# Fitting a Nanobody to a Charged, Greasy Face of Nob1

The surface covered here is a patchwork. Part of it is helix, with leucines set among arginines; beside that lies a strand edge offering both backbone and greasy side chains, and a further patch carries two aromatic residues. A good binder has to satisfy all of this at once: grease against leucine, negative or aromatic groups near arginine, and backbone partners for the strand.

The target is the endoribonuclease Nob1 from Thermoprotei, possibly one domain of it. Nob1 enzymes help mature the RNA of the small ribosomal subunit. The binder is a nanobody, a single antibody domain that makes most of its contacts through three loops, CDR1, CDR2 and CDR3. Every structure and every outcome below was computed by a structure prediction model; none has been tested in the laboratory.

Target sequence: MCESKVPVLDTAALITKIILQIPTKQYTVAEVLDEVRDEESRKALRIALETGKLSIVKPSEESLKKVREVARKIGELANLSKTDLAVAALALDFKNRGLEPVIYTDDYSLQNLAKSLGITFHPIRTRGIARKRKYMVYCPACGYVASSENEKICPRCGHRLSRKPIS

Starting nanobody sequence: EVQLVESGGGLVQPGGSLRLSCAASGSVSNIIYMAWYRQAPGKGRELVAGIFSGGDILYADSVKGRFTISRDNAKNTLYLQMNSLRPEDTAVYYCAFYFVVYGPGGKYSYWGQGTLVTVSS

Modelled complex:
Amino acid sequence: MCESKVPVLDTAALITKIILQIPTKQYTVAEVLDEVRDEESRKALRIALETGKLSIVKPSEESLKKVREVARKIGELANLSKTDLAVAALALDFKNRGLEPVIYTDDYSLQNLAKSLGITFHPIRTRGIARKRKYMVYCPACGYVASSENEKICPRCGHRLSRKPIS
Amino acid sequence: EVQLVESGGGLVQPGGSLRLSCAASGSVSNIIYMAWYRQAPGKGRELVAGIFSGGDILYADSVKGRFTISRDNAKNTLYLQMNSLRPEDTAVYYCAFYFVVYGPGGKYSYWGQGTLVTVSS
């Protein structure tokens, strides 16, 4: 059974760079741009955009309204930033389209909101992922995946290849 | 659909200056990031300078203090003022614009065809 898992990142997930090492397409919201202000965080955002693995998506107004209503009912509205609410709304949009969103966050209030919306979340810290890891060699700029560990330069775009976990 | 057209490349002597322009046309809205990249023969493509929609700017270390990125939002045009040019700045320069999309699979970036800058005596 093939599932369409769709990672949706909060600001912390982007800044940690762990998520950018995953080969699957990832999504976040424009409100993250207001929170990515320091030079190191802007470089992480640039790399995510350049690799083609991150897209900025605007959540619907309907999902924003629904997310706020649920957050209020569970007592979390005051604990959630505008960005957190937009992240949840984007994930709700994906769920309503029949996809399987996964919100990457360590924020307990956002996790509680995700649970109430029936949306899966994943902690950012890798300590909670206890499985064997495999690695791939890939181009962070264009997404080319190397066939061997001996490749050092991307044949598509010329960027230096990187190593990342794949499981 | 967006088209980007670069201009302003050419041949210049070391120490000289050039100004690159990148004009965007078409359905230009919801830009999140605009950048100049360059690729020298036999080398990988590298960031030269970028500007986020909120105004924050990044420069490659090799061009800090010599190059200035700027934009004219009314004209949807990105600029790169290049001063104190060196032979190692010789490359094809590309502009790229990155956009907000409205669903999975939307096209999020557009690239120009490139403009050649040659710095030599």

Residues are numbered sequentially along each chain, not by an antibody scheme.

In the starting model, the binder's CDR1 placed Ile32 against target Leu33, Leu49 and Ile56, and Tyr33 against Arg46. In CDR2, Phe52 lay on Arg42 and Leu45, Asp56 formed a salt bridge with Arg42, and Leu58 covered Arg42, Lys43 and Arg46. In CDR3, Tyr98 rested on Leu49 and Glu50, Val100 and Val101 lined the strand at Ile56 and Val57, Pro104 met Tyr27 and Phe94, and Tyr108 sat at Gly52. From the framework, Tyr37 hydrogen-bonded to Glu50. Each variant below was built on the best design so far and compared with it.

## Tyr33→Trp + Ile57→Glu + Val101→Tyr + Tyr108→Ser

This variant was a far poorer predicted binder, and the starting design was kept. Before the swaps, Tyr33 lay on target Arg46, Ile57 only grazed Arg42, Val101 paired backbone to backbone with Ile56 and Lys58, and the side chain of Tyr108 hydrogen-bonded to the backbone of Gly52. The model could not place the variant with confidence, so no new contacts can be read. One likely factor is that serine at 108 gave up the aromatic ring that had covered Gly52, though four swaps arrived together.

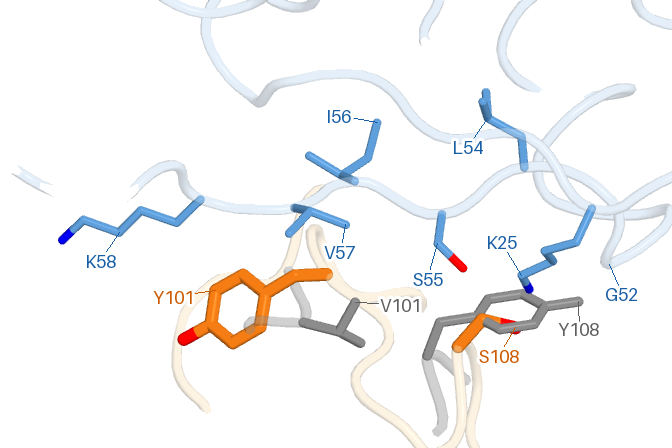
Tyr108→Ser and Val101→Tyr, laid onto the earlier design's pose, with the old side chains gray, the new ones orange and target residues Gly52, Ile56, Val57 and Lys58 among those in blue. Throughout, dashed lines are the polar contacts of just the one model drawn; only those that persist from model to model count as bonds in the text.

## Phe52→Val + Val101→Phe + Gly103→Ile

The three swaps together were predicted to diminish binding by a large margin, so the starting design still stood. Phe52 in CDR2 had covered target Arg42 and Leu45; Val101 had packed against Val57 while its backbone paired with the strand; Gly103 had come close to Val57 and Arg97 without firm contact. The variant had no reliable modelled position. Valine is smaller than phenylalanine and has no ring, which may have cost cover over Arg42 and Leu45, but the swaps cannot be separated.

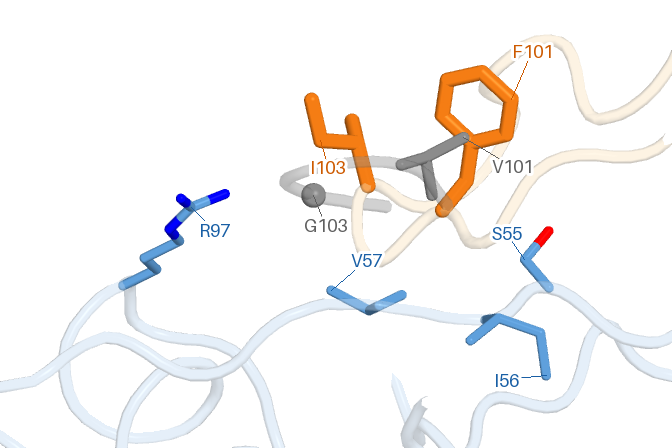
Val101→Phe and Gly103→Ile, laid onto the earlier design's pose, with target residues Ser55, Ile56, Val57 and Arg97.

## Phe52→Trp

This single swap gave a far better predicted binder, and it became the best design so far. Phe52 had touched target Arg42 and Leu45; Trp52 kept both and reached Arg46 and Leu49 as well. Some neighboring contacts fell away, with Leu58 no longer on Arg42 or Lys43. The likely reason for the gain is size: the larger aromatic side chain covered more of this mixed patch of leucine and arginine. Because nothing else changed, the credit belongs to this swap.

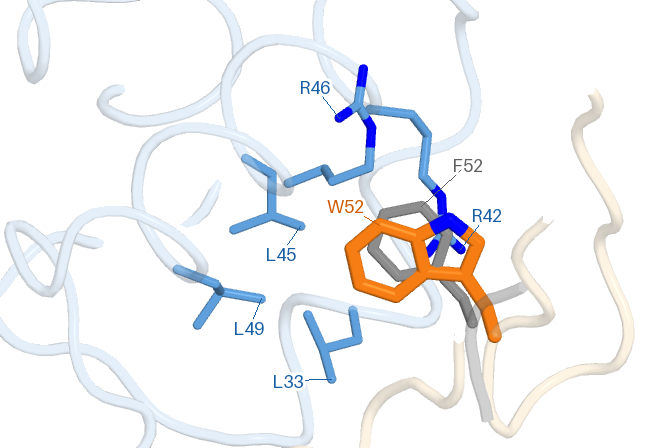
Phe52→Trp, with target residues Leu33, Arg42, Leu45, Arg46 and Leu49.

## Asp56→Ala + Tyr98→Ile + Val101→Ala

A far poorer predicted binder resulted, and the Trp52 design was retained. Asp56 had formed salt bridges with target Arg37 and Arg42; Ala56 merely brushed Arg42. Ile98 still lay on Glu50 and added Leu49, while Ala101 kept both its backbone pairing and its contact with Val57. Pro104 lost Tyr27. The plainest loss was the negative charge at 56, which probably mattered beside two arginines, although the effects of the other swaps cannot be ruled out.

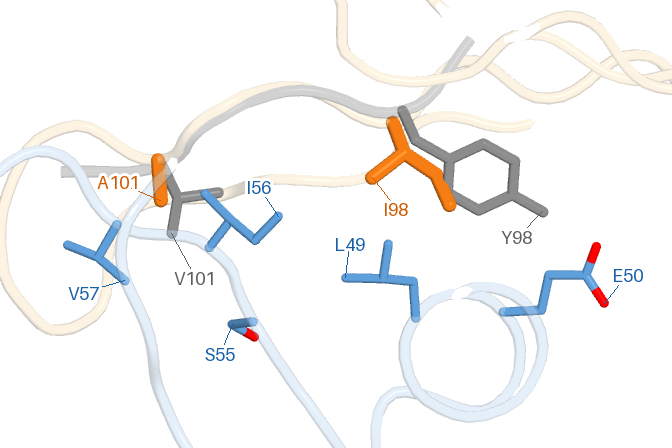
Val101→Ala and Tyr98→Ile, with target residues Leu49, Glu50, Ser55, Ile56 and Val57.

## Tyr98→Asn + Pro104→Leu + Gly105→Ala + Tyr108→Trp

Binding was predicted to diminish greatly with this CDR3 variant, which left the best design so far unchanged. Tyr98 had lain on target Glu50, Pro104 on Tyr27, Phe94 and Arg97, and Tyr108 at Gly52; Gly105 had scarcely met Tyr27. No trustworthy placement emerged for the new side chains. Asparagine has no aromatic ring to replace the one at 98, a possible weakness, but the result does not say which of the four swaps did the harm.

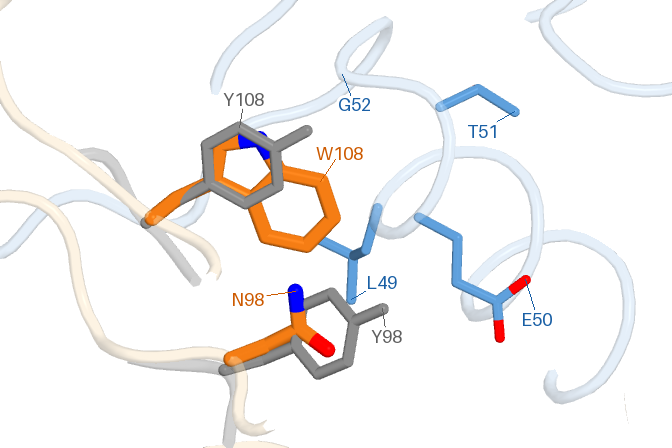
Tyr108→Trp and Tyr98→Asn, with target residues Leu49, Glu50, Thr51 and Gly52.

## Trp52→Phe + Leu58→Asn + Pro104→Ile

This variant, too, was a far poorer predicted binder, and Trp52, Leu58 and Pro104 all stayed. Phe52 held target Leu45 and Arg46 but gave up Arg42 and Leu49. Asn58 hardly met Arg46, which Leu58 had covered. Ile104 kept Phe94 and Arg97 and gained Leu99, yet lost Tyr27. Smaller cover at 52 fits the earlier gain from the reverse swap, though the changes at 58 and 104 may have contributed.

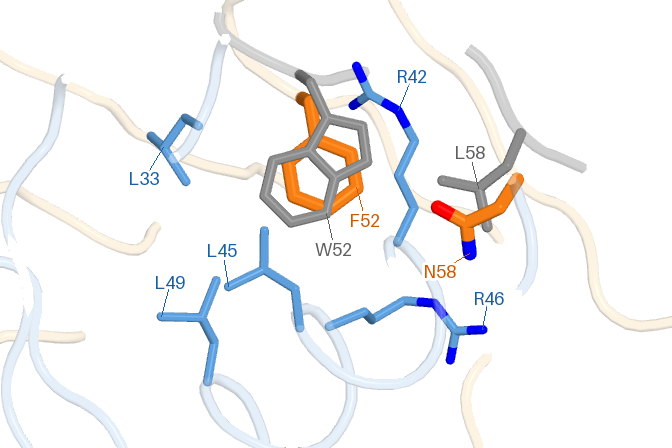
Trp52→Phe and Leu58→Asn, with target residues Leu33, Arg42, Leu45, Arg46 and Leu49.

## Val100→Arg + Tyr102→Arg + Pro104→Phe + Tyr108→Pro

With these four swaps the design became a far poorer predicted binder, and the Trp52 design remained the reference. Val100 had packed on target Ile56, Val57 and Lys58; Tyr102 had covered Lys58, with its backbone hydrogen-bonded to Arg97; Pro104 and Tyr108 had held their usual places. The variant's pose was too uncertain to read. Two new arginines near Lys58 would bring like charges together, a plausible cost, but the swaps were not tested apart.

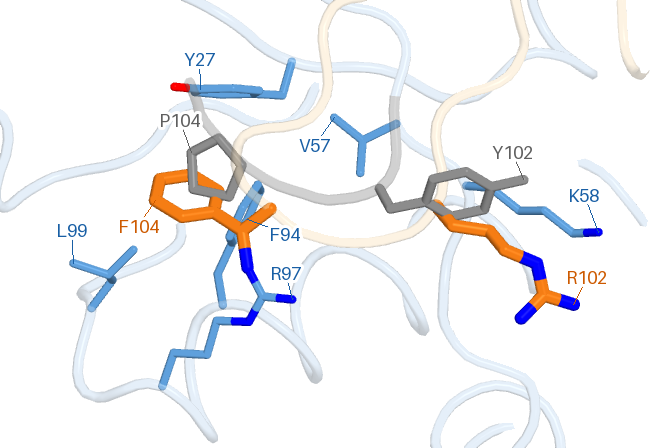
Pro104→Phe and Tyr102→Arg, with target residues Tyr27, Val57, Lys58, Phe94, Arg97 and Leu99.

## Gly103→Glu

Predicted binding was essentially unchanged by this swap, and the best design so far was not replaced. Gly103, in CDR3, had made only marginal contact with target Val57 and Arg97, and Glu103 did the same. A negative charge near an arginine might be expected to help, but no salt bridge appeared in the model. The lack of new contact probably explains the lack of effect.

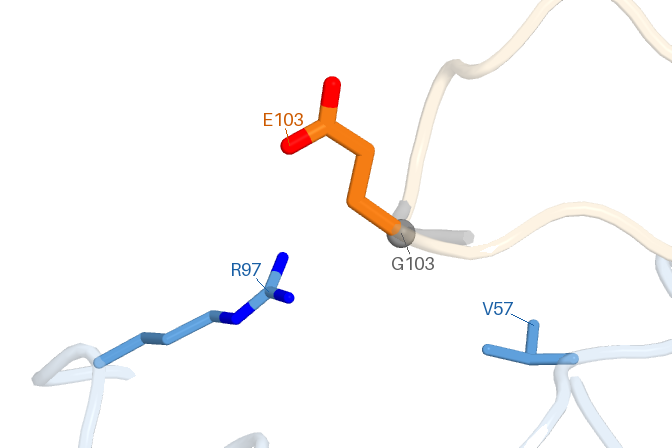
Gly103→Glu, with the old binder laid onto the new pose, and target residues Val57 and Arg97.

## Tyr33→Lys + Leu58→Phe + Phe99→His

This combination was a far poorer predicted binder, so the Trp52 design was carried on. Tyr33 and Leu58 had both covered target Arg46, while Phe99 had only skimmed Ile56. The model gave no dependable position for the variant. Lysine at 33 would put a positive charge near the positive Arg46, which may have hurt, but the swaps at 58 and 99 share the result.

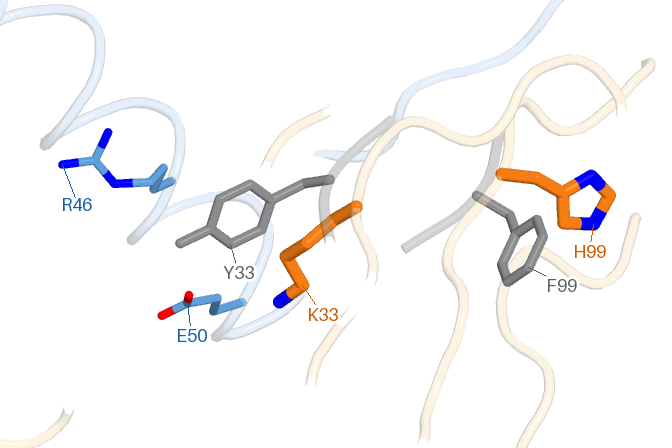
Tyr33→Lys and Phe99→His, with target residues Arg46 and Glu50.

## Trp52→Lys

Changing this one residue was predicted to diminish binding severely, and Trp52 was kept. The tryptophan had spread over target Arg42, Leu45, Arg46 and Leu49. With lysine, the binder could no longer be placed confidently. Lysine brings a positive charge to a site flanked by two arginines, and repulsion is a likely cause. As a single swap, it ties the loss directly to position 52.

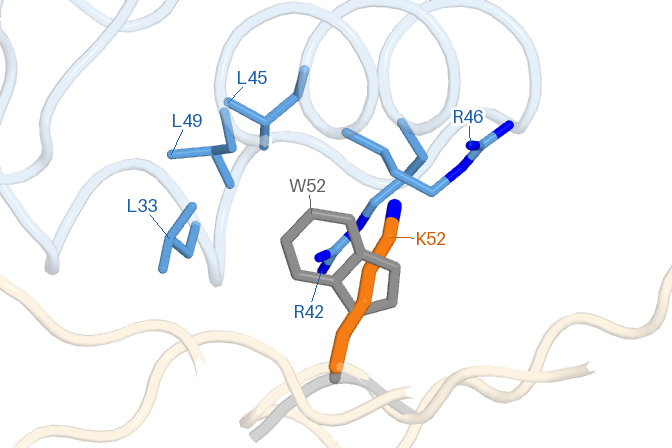
Trp52→Lys, laid onto the earlier design's pose, with target residues Leu33, Arg42, Leu45, Arg46 and Leu49.

## Ile57→Lys + Gly105→Asp + Tyr108→Trp

The result was a better predicted binder, which became the best design so far. Trp108 covered target Glu50, Thr51 and Gly52, whereas Tyr108 had met Gly52 alone, though its side-chain hydrogen bond to the Gly52 backbone was gone. Lys57 and Asp105 made no lasting contact with the target. Elsewhere Tyr33 reached Glu50, Tyr98 reached Leu49, and the backbone of Pro104 hydrogen-bonded to Tyr27. The wider cover from tryptophan may have helped, but the three swaps were not separated, and Trp108 had already appeared in a poorer group.

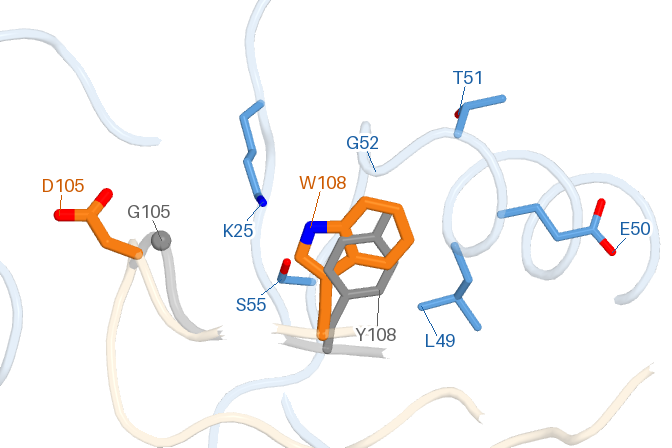
Tyr108→Trp and Gly105→Asp, with target residues Lys25, Leu49, Glu50, Thr51, Gly52 and Ser55.

## Asp56→Ser + Phe99→Trp + Gly103→Arg

Here the variant was a far poorer predicted binder, and the design with Trp108 held its place. Asp56 had been close to target Arg42, Phe99 had just reached Ile56, and Gly103 had been near Val57 and Arg97. No clear binding position was modelled afterward. Serine removed the negative charge facing Arg42, a likely loss given the earlier alanine variant, but the swaps at 99 and 103 could also be responsible.

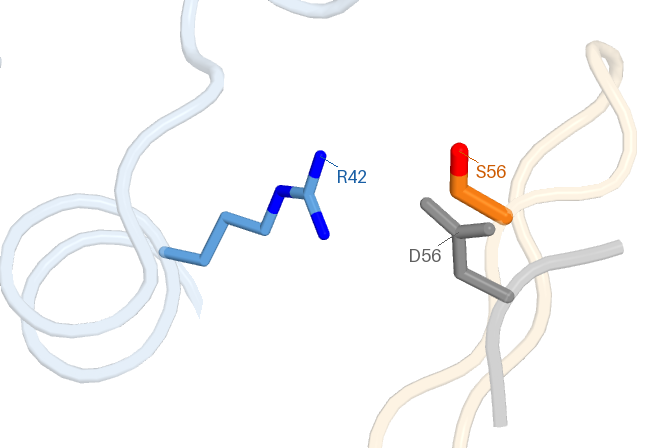
Asp56→Ser, with target residue Arg42.

## Asn30→Gly + Ile31→Val + Val101→Thr + Ser109→Asn

These swaps were together predicted to boost binding, and the variant became the best design so far. Positions 30, 31 and 109 made no steady contact with the target before or after. Thr101 kept the backbone pairing with Ile56 and Lys58 but lost the packing on Val57. Val100 also let go of Val57 and Lys58. In return, Ile32 regained Leu49, the backbone of Pro104 hydrogen-bonded to Lys25, and the side chain of Trp108 hydrogen-bonded to the backbone of Leu49. The added hydrogen bonds may account for the gain; no single swap can claim it.

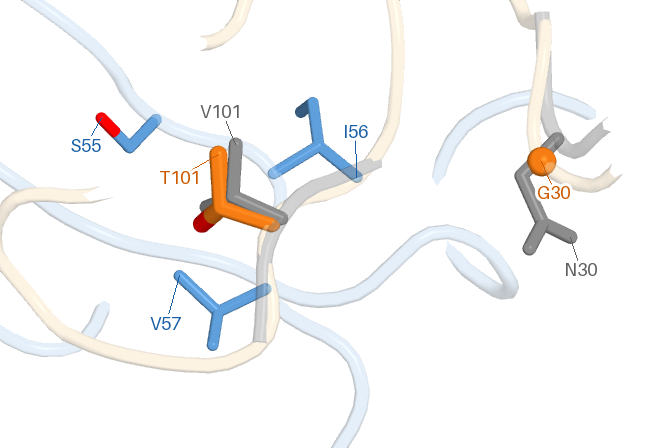
Val101→Thr and Asn30→Gly, with target residues Ser55, Ile56 and Val57.

## Tyr102→Trp + Gly103→Ala + Pro104→Asn

A far poorer predicted binder came of this variant, and the previous best stood. Trp102 still covered target Lys58, and the backbone of Ala103 hydrogen-bonded to Arg97. Pro104, however, had packed on Tyr27, Phe94, Arg97 and Leu99, with backbone hydrogen bonds to Lys25 and Tyr27; Asn104 kept none of these. Polar asparagine is a weak substitute for proline against greasy neighbors, which probably weighed heavily, though the swaps came as a set.

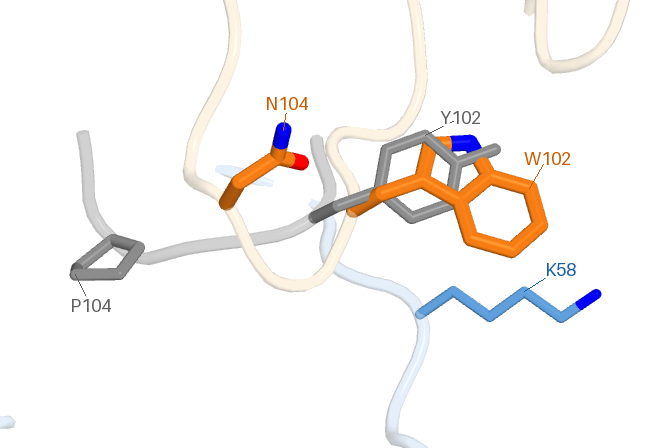
Pro104→Asn and Tyr102→Trp, with the old binder laid onto the new pose, and target residue Lys58.

## Tyr33→Trp + Tyr98→Ile + Val100→Asn + Thr101→Leu

Once more the variant was a far poorer predicted binder, and the best design so far was unchanged. Tyr33 had covered target Arg46, Tyr98 had lain on Leu49 and Glu50, Val100 had met Ile56, and Thr101 had paired through its backbone with Ile56 and Lys58. The model settled on no firm pose. Asparagine at 100 would set a polar group against greasy Ile56, one possible cost among four untested separately.

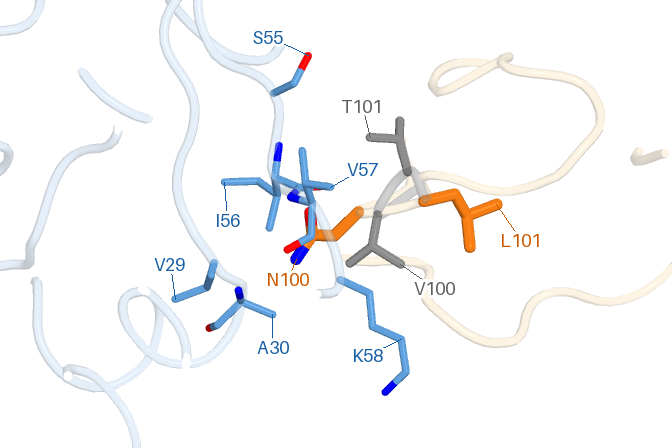
Val100→Asn and Thr101→Leu, laid onto the earlier design's pose, with target residues Val29, Ala30, Ser55, Ile56, Val57 and Lys58.

## Trp52→Gln + Tyr98→Val + Gly103→Leu + Pro104→Leu

Predicted binding fell sharply with this variant, so all four original residues were kept. Trp52 had covered target Leu45, Arg46 and Leu49; Tyr98 had lain on Leu49 and Glu50; Pro104 had filled the patch around Tyr27 and Phe94; Gly103 had made only light contact. The new side chains had no confident placement. Glutamine lacks tryptophan's broad aromatic surface, a likely handicap at 52, but the other swaps may have added to the loss.

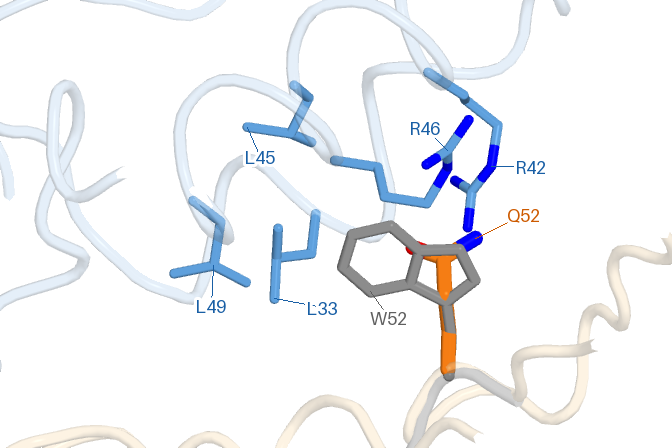
Trp52→Gln, laid onto the earlier design's pose, with target residues Leu33, Arg42, Leu45, Arg46 and Leu49.

## Ile32→Met + Tyr102→His + Gly103→Ala + Asp105→Gly

This variant was a poorer predicted binder, by a plain rather than a large margin, and did not displace the best design so far. Met32 met the same target residues as Ile32: Leu33, Leu49 and Ile56. His102 stayed on Lys58, and its backbone hydrogen-bonded to Arg97. But Pro104 lost its backbone hydrogen bonds to Lys25 and Tyr27, and Tyr98 left Leu49. Those losses may explain the drop, yet the contacts do not show which swap caused them.

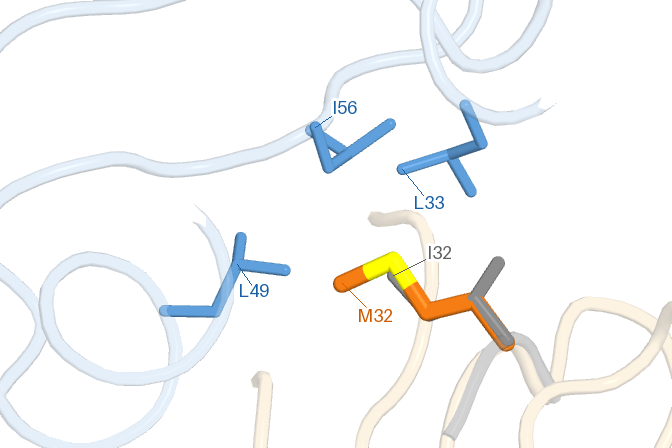
Ile32→Met, with target residues Leu33, Leu49 and Ile56.

## The Best Design Overall

The best design was the one that joined Phe52→Trp with Ile57→Lys + Gly105→Asp + Tyr108→Trp and then Asn30→Gly + Ile31→Val + Val101→Thr + Ser109→Asn. It was a far better predicted binder than the starting nanobody, and its modelled interface was confident.

Best design sequence: EVQLVESGGGLVQPGGSLRLSCAASGSVSGVIYMAWYRQAPGKGRELVAGIWSGGDKLYADSVKGRFTISRDNAKNTLYLQMNSLRPEDTAVYYCAFYFVTYGPDGKWNYWGQGTLVTVSS

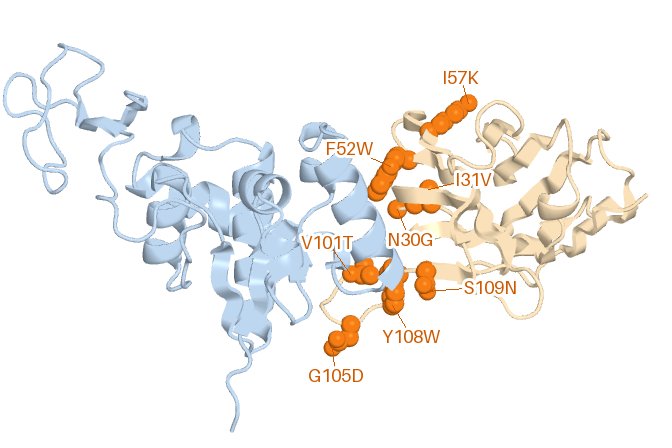
The whole final complex, with the target pale blue, the binder pale orange, and the side chains that differ from the start shown as orange spheres.

## What This Target Wants from a Binder

The firmest lesson concerns binder position 52, where single swaps isolated the effect. The predictions favored a large aromatic side chain over target Leu45, Arg46 and Leu49: tryptophan surpassed phenylalanine, and lysine was far poorer. Groups containing valine or glutamine there also did badly.

Near the target's arginines, the predictions favored keeping Asp56, whose negative charge faces Arg42; both groups that removed it were far poorer. Tyr33 and Leu58 cover Arg46, and no group that replaced either one did well. Adding positive charge to this face looks unwise.

Along the strand, position 101 seems to need its backbone pairing with Ile56 and Lys58 more than any particular side chain. Threonine served within a better group, while tyrosine, phenylalanine, alanine and leucine all appeared in poorer ones. Ile32 and Val100 supply grease against Ile56, and polar or charged replacements at 100 came only in poorer groups.

In the rest of CDR3, the predictions favored Pro104 against Tyr27, Phe94, Arg97 and Leu99, and Tyr98 against Leu49 and Glu50. Every group that replaced either was far poorer. Tyr102 over Lys58 is also best left alone, on similar grouped evidence. Tryptophan at 108 suited the surface around Leu49 and Gly52 in the best design, though not in every combination. Gly103 tolerated glutamate without gain, a reminder that a charge near its opposite helps little unless the two actually meet.